A phenylalanine on a surface loop is the landmark of this site on an oxidoreductase from Pseudomonadota. Around it lie a leucine, several prolines and a helix carrying arginines. The design set against it is an 85-residue minibinder.

Target sequence: MSTDPTQDKKLALITGASRGLGAALAEALAADGYHIMAVARTSGALEELDDRVQALGGTASLGPLDVSDPDQMAHLAGSLGARWGGVDLWAHCAIHAAPLSPTAHIDAKELATSTAVNLTATAQLIGLIEPLLLARKGTALFFDDDRAGQKFFGIYGATKAAQMALVRSWQAETTKLGPRVVIAQPAPMATALRGRFFPGEDRDKLADRHAEARRILDAL

Starting binder sequence: MITIEDLIKEGIKLVKKEKKKIKEWFDDDDDPDLTGYIIKEYEDEDAEYHLFAEIKKKSADIKVYSYTEDSKKLHKKEVPLKDLL

Here is the predicted structure of the unmutated complex.
Amino acid sequence: MSTDPTQDKKLALITGASRGLGAALAEALAADGYHIMAVARTSGALEELDDRVQALGGTASLGPLDVSDPDQMAHLAGSLGARWGGVDLWAHCAIHAAPLSPTAHIDAKELATSTAVNLTATAQLIGLIEPLLLARKGTALFFDDDRAGQKFFGIYGATKAAQMALVRSWQAETTKLGPRVVIAQPAPMATALRGRFFPGEDRDKLADRHAEARRILDAL
Amino acid sequence: MITIEDLIKEGIKLVKKEKKKIKEWFDDDDDPDLTGYIIKEYEDEDAEYHLFAEIKKKSADIKVYSYTEDSKKLHKKEVPLKDLL
């Protein structure tokens, strides 16, 4: 059996890797010599990301997986441990950006989906990935988007605030022992998420997502 | 006085005004469930209104939430996107 050369590289797990900041982070980390474990639901978009990573001289493994599926995530965590022995960086970019509505008109199905993706999945992944980060003295990286209390952002604002509250509790628990937990605040970028909330906005005035990815990684 | 019919026409106008930016945004993402929102708020002496233009790949829902002293109502009209863009 030949030695897998990706096992000599640092490993970056990117959940939500197929577009936006997640894709930009994957490309930047690949250029820095990381092997990328790229997780997202859309296999076509992951394959396009893999093409761009290869064009940079990097390597990626593709996980067309649903972060809200606990069995898929448990299997992923086991595979990461078995194949690479741990994770050097986990960037959690996966989110569900629920429809905007007045709070009194919130759709129960959208609330359930957003809770499952933004809160429940985050909690499970913390438990699954923490041992992998400990094995490498690694870093977990999360991204705040403060919409709590803003009109019409009831679902997104509430579930992102809940996610960040959960992550901050973990961060407080790991200051002396445990993996490093970092929360970044990206500038507004021309992403699908931004277009969802502000489709009439002038995209030329938004930050470049690749420049933002580099800024955030350099600040680590 | 603001009428619901006027606000629905305004919602259609807002989508048409931004059609180039909306198409650029849709062209950047292949998600079939991609939805975007243009939101405006209006008021007169008697009521407040929230106008939502909920834009999808094949249609837009123009929604007007109206709030008076006595009531809260939703009015909506679906328009095929081909008629807007």

Every structure and outcome here comes from prediction, and none from a binding experiment.

At the start, binder strand residues Ile39, Glu41, His50 and Phe52 gather around that phenylalanine, the target's Phe152. The binder's Tyr37 pairs backbone to backbone with target Arg196, and its first helix lies along the target's Pro199 and Gly200. Each round is compared with the reference, the best design so far.

Round 1 makes the replacement G36Y in the first strand, where the glycine grazes the target's Gly195, Arg196 and Pro199. Predicted binding is reduced, and the variant has no reliable pose. The ring may be hard to accommodate here, but there are no contacts from which to judge.

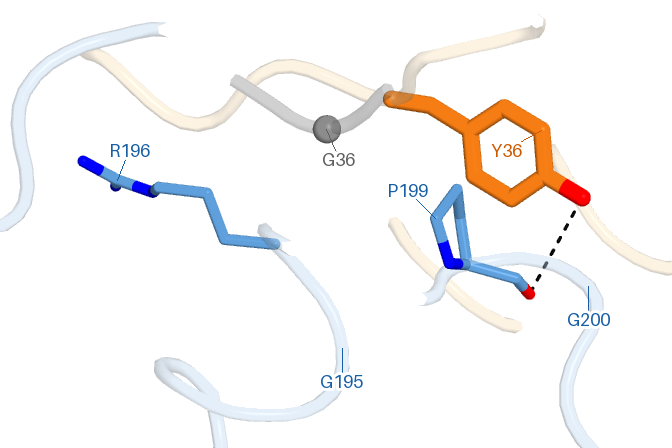
G36Y beside target Gly195, Arg196, Pro199 and Gly200, with the old residue gray, the new one orange and the target's residues blue. Each close-up shows one of several predicted models, with close polar atoms joined by dashes; a bond that most other predictions lack is treated as absent in the text.

Round 2 combines K21L/D31Q/I39T/E41L. In the helix, Lys21 hydrogen-bonds to the backbone of target Gly200. Loop residue Asp31 and strand residue Glu41 form salt bridges with the target's Arg19 and Lys151, and Ile39 rests on its Leu100 and Phe152. Predicted binding is greatly reduced, again without a trustworthy pose. Removing polar partners and hydrophobic surface together is plausibly too much, though no single replacement can be blamed.

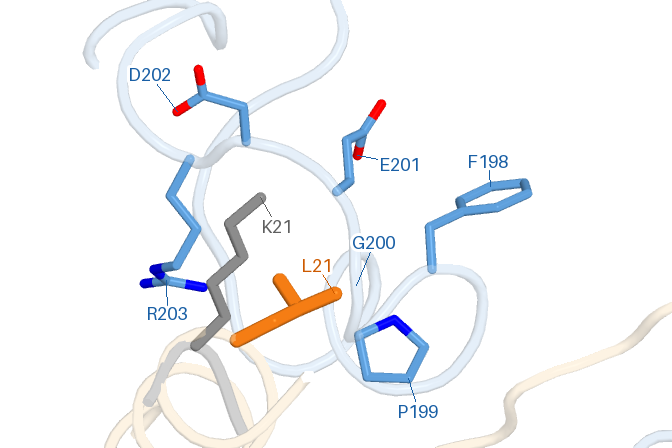
K21L near target Pro199, Gly200, Glu201 and Asp202, with the variant laid onto the earlier pose.

Round 3 tests L34Y, at a loop leucine that only brushes target Ala192. Predicted binding is improved, and this becomes the reference. Tyr34 lies against target Gly195 and hydrogen-bonds to its backbone, while binder Lys21 gains contact with target Glu201. Glycine leaves the main chain exposed, which probably suits a flat ring with a hydroxyl.

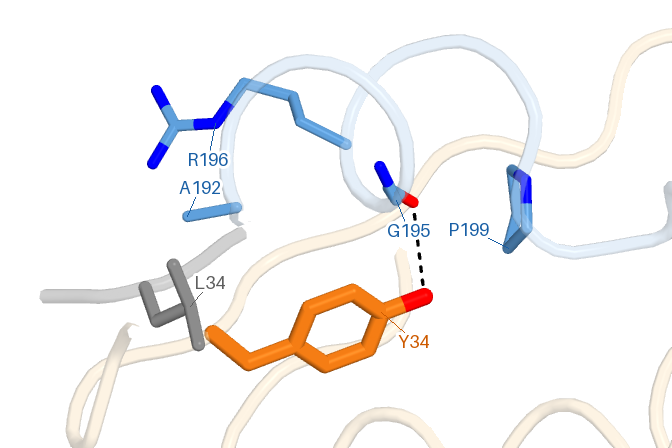
L34Y with target Ala192, Gly195, Arg196 and Pro199.

In round 4 the replacements are E18K/D30S/T35I/F52L. Helix residue Glu18 touches target Gly200. In the loop, Asp30 hydrogen-bonds to the target's Arg19, Gly20 and Ala192 and pairs with its Arg209, while Thr35 skims Arg196. Phe52, on the second strand, covers the target's Leu100, Ser101, Pro102 and Phe152. The set is predicted to impair binding severely. Lys18, Ser30 and Ile35 hardly reach the target, Leu52 keeps only Leu100 and Phe152, and binder Lys21 and Tyr34 lose their hydrogen bonds. Both the lost acid and the smaller hydrophobe could contribute.

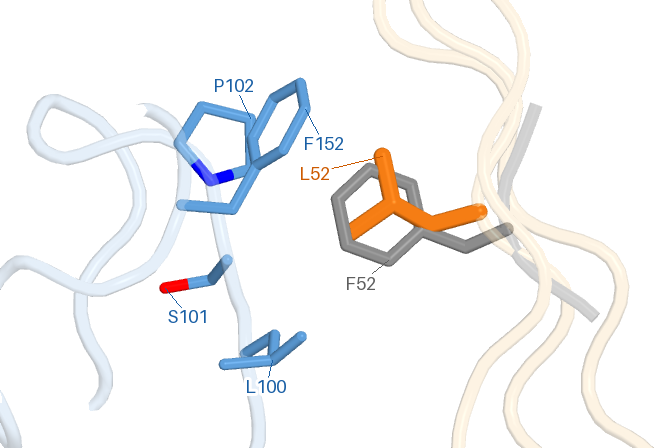
F52L against target Leu100, Ser101, Pro102 and Phe152.

Round 5 tries T35A alone, at the threonine that skims target Arg196. Predicted binding is reduced. Alanine makes the same marginal contact, and binder Asp31 and Tyr34 actually gain contacts with Arg196, so the interface does not explain the result.

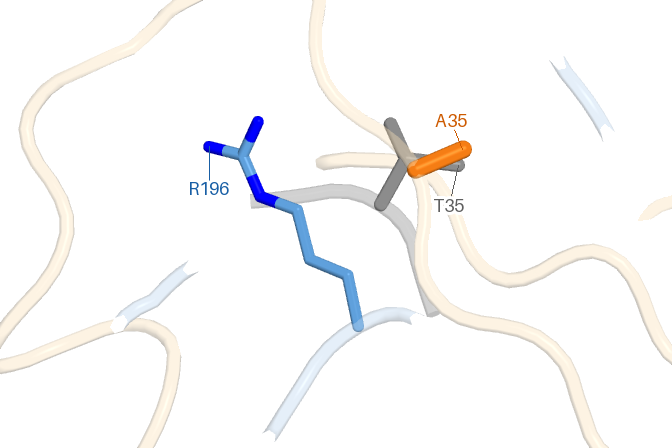
T35A next to target Arg196.

Round 6 brings E18F/K21A/E54Y/H75E. Glu18 and Lys21 sit on target Gly200, with the lysine also reaching Glu201, whereas strand residues Glu54 and His75 have no lasting contact. This combination is predicted to impair binding, and the pose shifts. Phe18 stays on Gly200, Tyr54 meets the target's Pro99 and Leu100 backbone, and Glu75 remains unengaged. Ala21 cannot make the lysine's hydrogen bond, binder Tyr34 leaves target Gly195, and binder Asp28 loses its salt bridge to target Arg203. These losses may outweigh what Tyr54 adds.

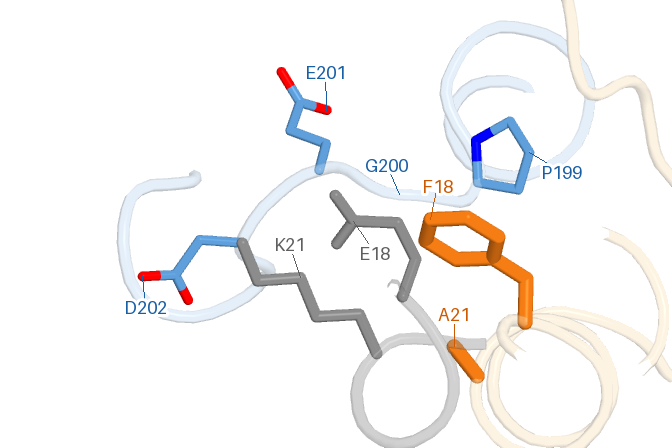
K21A and E18F along target Pro199, Gly200, Glu201 and Asp202.

Round 7 makes E18K/D28N/I38R/F52L. Glu18 contacts target Gly200, Asp28 in the same helix pairs with Arg203, strand residue Ile38 grazes Pro199, and Phe52 spans the patch from Leu100 to Pro102 and Phe152. Predicted binding is reduced. Lys18 scarcely meets the target, Asn28 touches Arg203 without a salt bridge, Arg38 lies on Phe152, and Leu52 holds only Leu100. Binder Lys21 and Tyr34 again lose their hydrogen bonds. E18K and F52L recur from round 4, which casts suspicion on both without separating them.

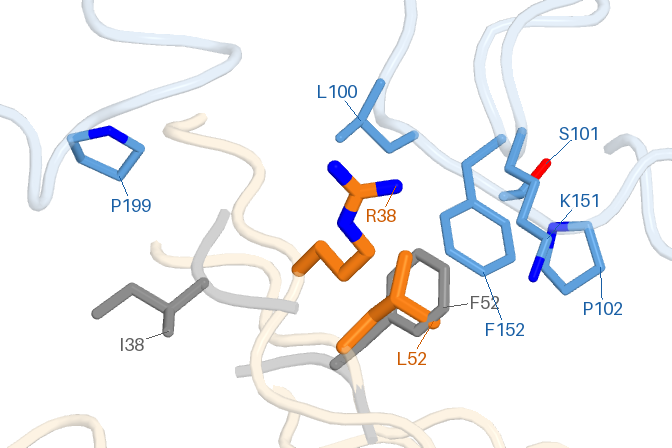
F52L and I38R among target Leu100, Pro102, Lys151, Phe152 and Pro199.

Round 8 introduces G36Q, at the glycine lying lightly against target Gly195, Arg196 and Pro199. The replacement is predicted to improve binding and enters the reference. Gln36 packs against Pro199, and binder Tyr34 trades Gly195 for hydrogen bonds to the backbones of Ala192 and Arg196. A slim, flexible side chain probably fits where the rigid ring of round 1 did not, although that ring was tested before Tyr34 was present.

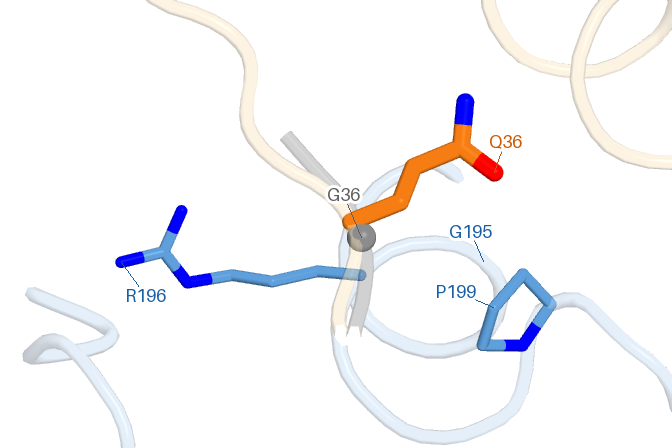
G36Q with target Gly195, Arg196 and Pro199.

Round 9 combines E18Y/T35A/H50F/L84V. Glu18 rests on target Gly200, the backbone of Thr35 now hydrogen-bonds to Arg196, His50 on the second strand touches Phe152, and Leu84 near the C terminus makes no stable contact. Predicted binding is improved, and all four replacements are carried forward. Tyr18 stays on Gly200, Ala35 keeps the backbone bond, and Val84 remains free. Phe50 reaches Pro102 as well as Phe152. Binder Asp28 gains a salt bridge with target Arg209, while Asp31 loses its bridge to Arg19. A nonpolar ring on this hydrophobic patch is an attractive explanation, but H50F is not tested alone. T35A, unfavorable in round 5, may simply be tolerated in this company.

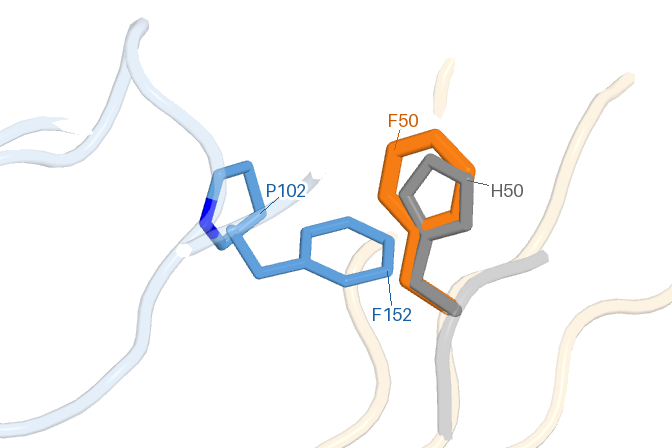
H50F beside target Pro102 and Phe152.

Round 10 applies Y34E/A35Y/E41K/Y67M. Tyr34 and Ala35 hydrogen-bond to the target helix around Arg196, Glu41 pairs with target Lys151, and Tyr67 on the third strand contacts Pro102 and hydrogen-bonds to His105. Predicted binding is sharply reduced. None of the new residues keeps a steady contact. Losing two tyrosines and putting a positive charge where Lys151 had an acidic partner probably undermines several parts of the interface at once.

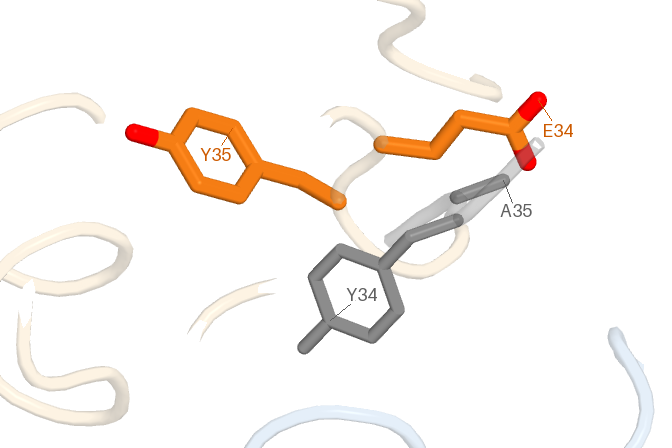
Y34E and A35Y, with the old binder laid onto the new pose and no target residue near enough to draw.

Round 11 consists of Y18F/D29P/E54K/K72E. Tyr18 lies on target Gly200 and loop residue Asp29 on Ala192. Strand residue Glu54 brushes Pro99, and Lys72 on the fourth strand brushes Ala104 and His105. These are predicted to impair binding greatly, and the binder moves. Phe18 now meets Pro199, Pro29 just reaches the target's Thr42, Ala45 and Glu48, and Glu72 grazes His105. Lys54 gains a salt bridge to target Glu110, but binder Lys21 loses Gly200 and Glu201. Proline may reshape the loop, though its effect is not isolated.

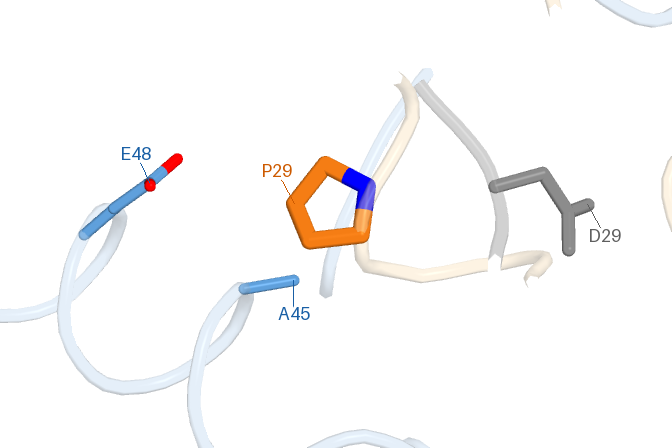
D29P near target Ala45 and Glu48, with the old binder laid onto the new pose.

Round 12 tests A35R, where the alanine's backbone hydrogen-bonds to target Arg196. Predicted binding is much reduced. Arg35 finds a salt bridge with target Glu110 but brings its positive charge close to Arg196. Binder Lys21 loses its hydrogen bond to Gly200, and Trp25 loses contact with target Ala190. Repulsion and bulk likely cost more than the new ion pair returns.

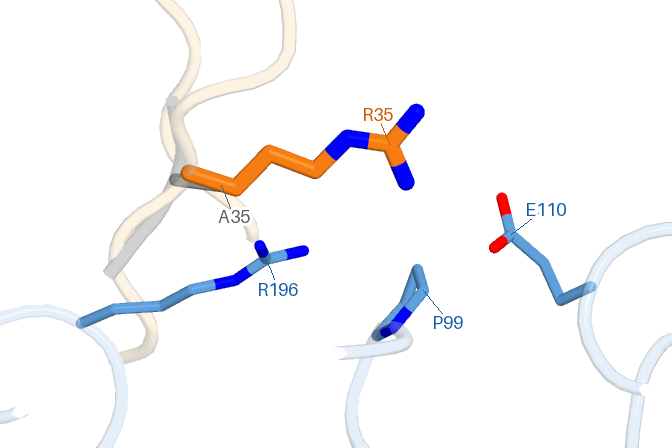
A35R among target Pro99, Glu110 and Arg196.

Round 13 makes E5D, at a helix position with no persistent target contact. Predicted binding is essentially unchanged, and the reference stands. Asp5 is equally uninvolved, as expected for a conservative change outside the interface. The bridge from binder Asp28 to target Arg209 disappears without evident cost.

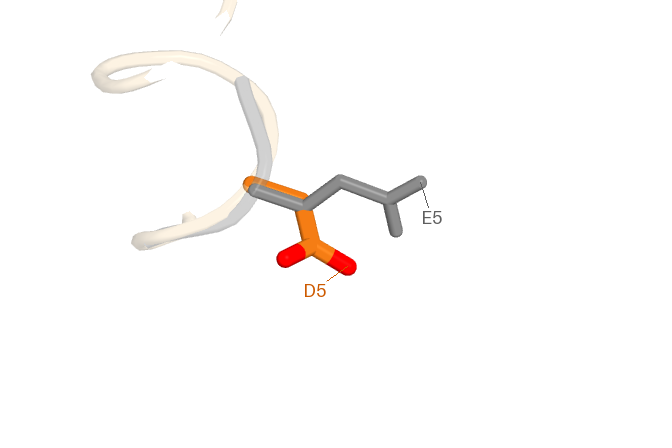
E5D, with no target residue close enough to be drawn.

Round 14 tries K21N. The lysine hydrogen-bonds to the backbone of target Gly200, touches Glu201 and by now forms a salt bridge with Asp202. Predicted binding is about the same, so lysine stays. Asn21 hydrogen-bonds to the backbones of Pro199, Gly200 and Glu201, and the bridge from Asp28 to Arg209 again lapses. The position seems to call for hydrogen bonding more than charge, consistent with the poorer sets containing leucine or alanine here.

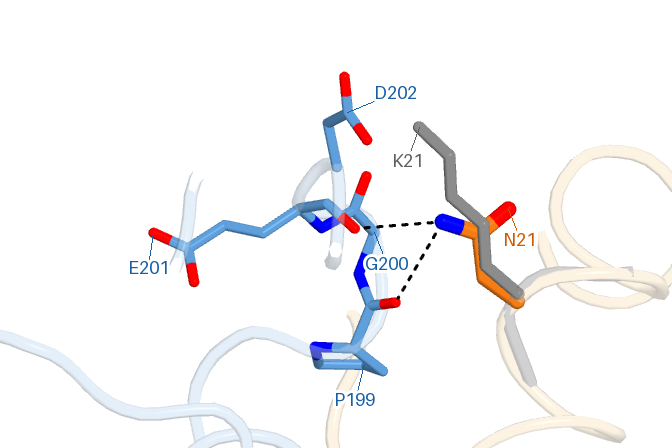
K21N along target Pro199, Gly200, Glu201 and Asp202.

Round 15 makes K73N on the fourth strand, where the lysine just reaches target His105. Predicted binding is effectively unchanged, and the replacement is not kept. Asn73 is just as peripheral, which probably explains the indifference. Binder Asp28 loses its bridge to target Arg209, and Ala35 its backbone bond to Arg196.

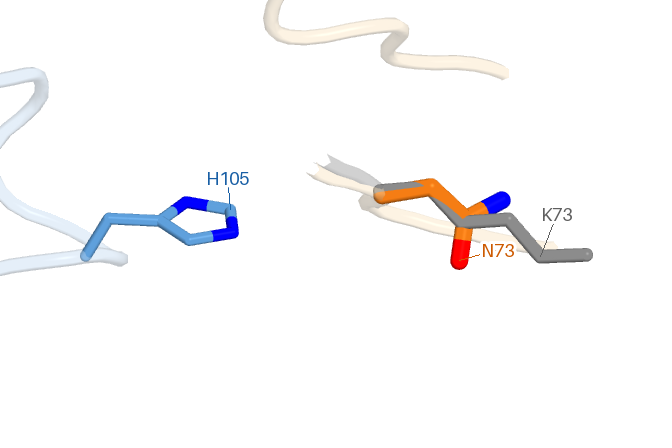
K73N beside target His105.

The best design overall is that of round 9, carrying E18Y/L34Y/T35A/G36Q/H50F/L84V. Its interface is modelled with confidence, and its predicted binding is greatly improved over the start.

Final binder sequence: MITIEDLIKEGIKLVKKYKKKIKEWFDDDDDPDYAQYIIKEYEDEDAEYFLFAEIKKKSADIKVYSYTEDSKKLHKKEVPLKDVL

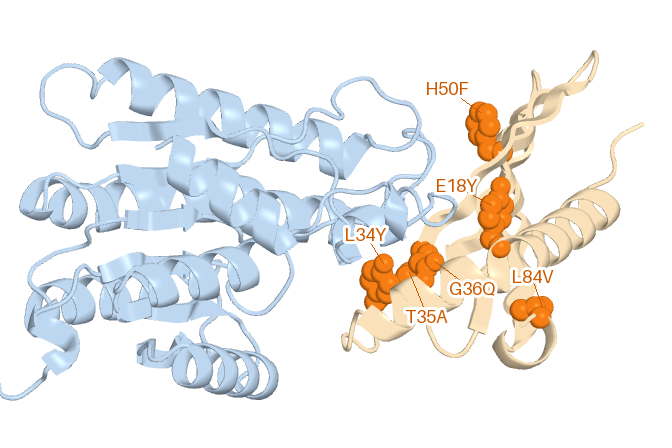
The final complex, with the target pale blue, the binder pale orange and the side chains that differ from the start as orange spheres.

The predictions favor a binder that covers the target's Leu100, Pro102 and Phe152 with hydrophobic side chains, here Tyr37, Ile39, Phe50 and Phe52. Beside them, binder Tyr65 and Tyr67 rest on target Pro102 and His105, and Glu41 answers Lys151. Along the target stretch from Ala192 to Gly200, they favor a binder tyrosine at 34 to bond with exposed backbone, a glutamine at 36 against Pro199, and lysine or asparagine at 21. Tyr34 and Gln36 have the clearest support, since each improves predicted binding as a single replacement. Binder Trp25 supplies broad packing here, though it is never varied, and Asp28 pairs with target Arg203, its bridge to Arg209 apparently being dispensable.

The predictions disfavor arginine at binder position 35, next to target Arg196, and tyrosine at 36. On the weaker evidence of combined replacements, they also argue against shrinking Phe52, putting lysine at 18 or proline at 29, making position 21 nonpolar, and removing the acid at 41.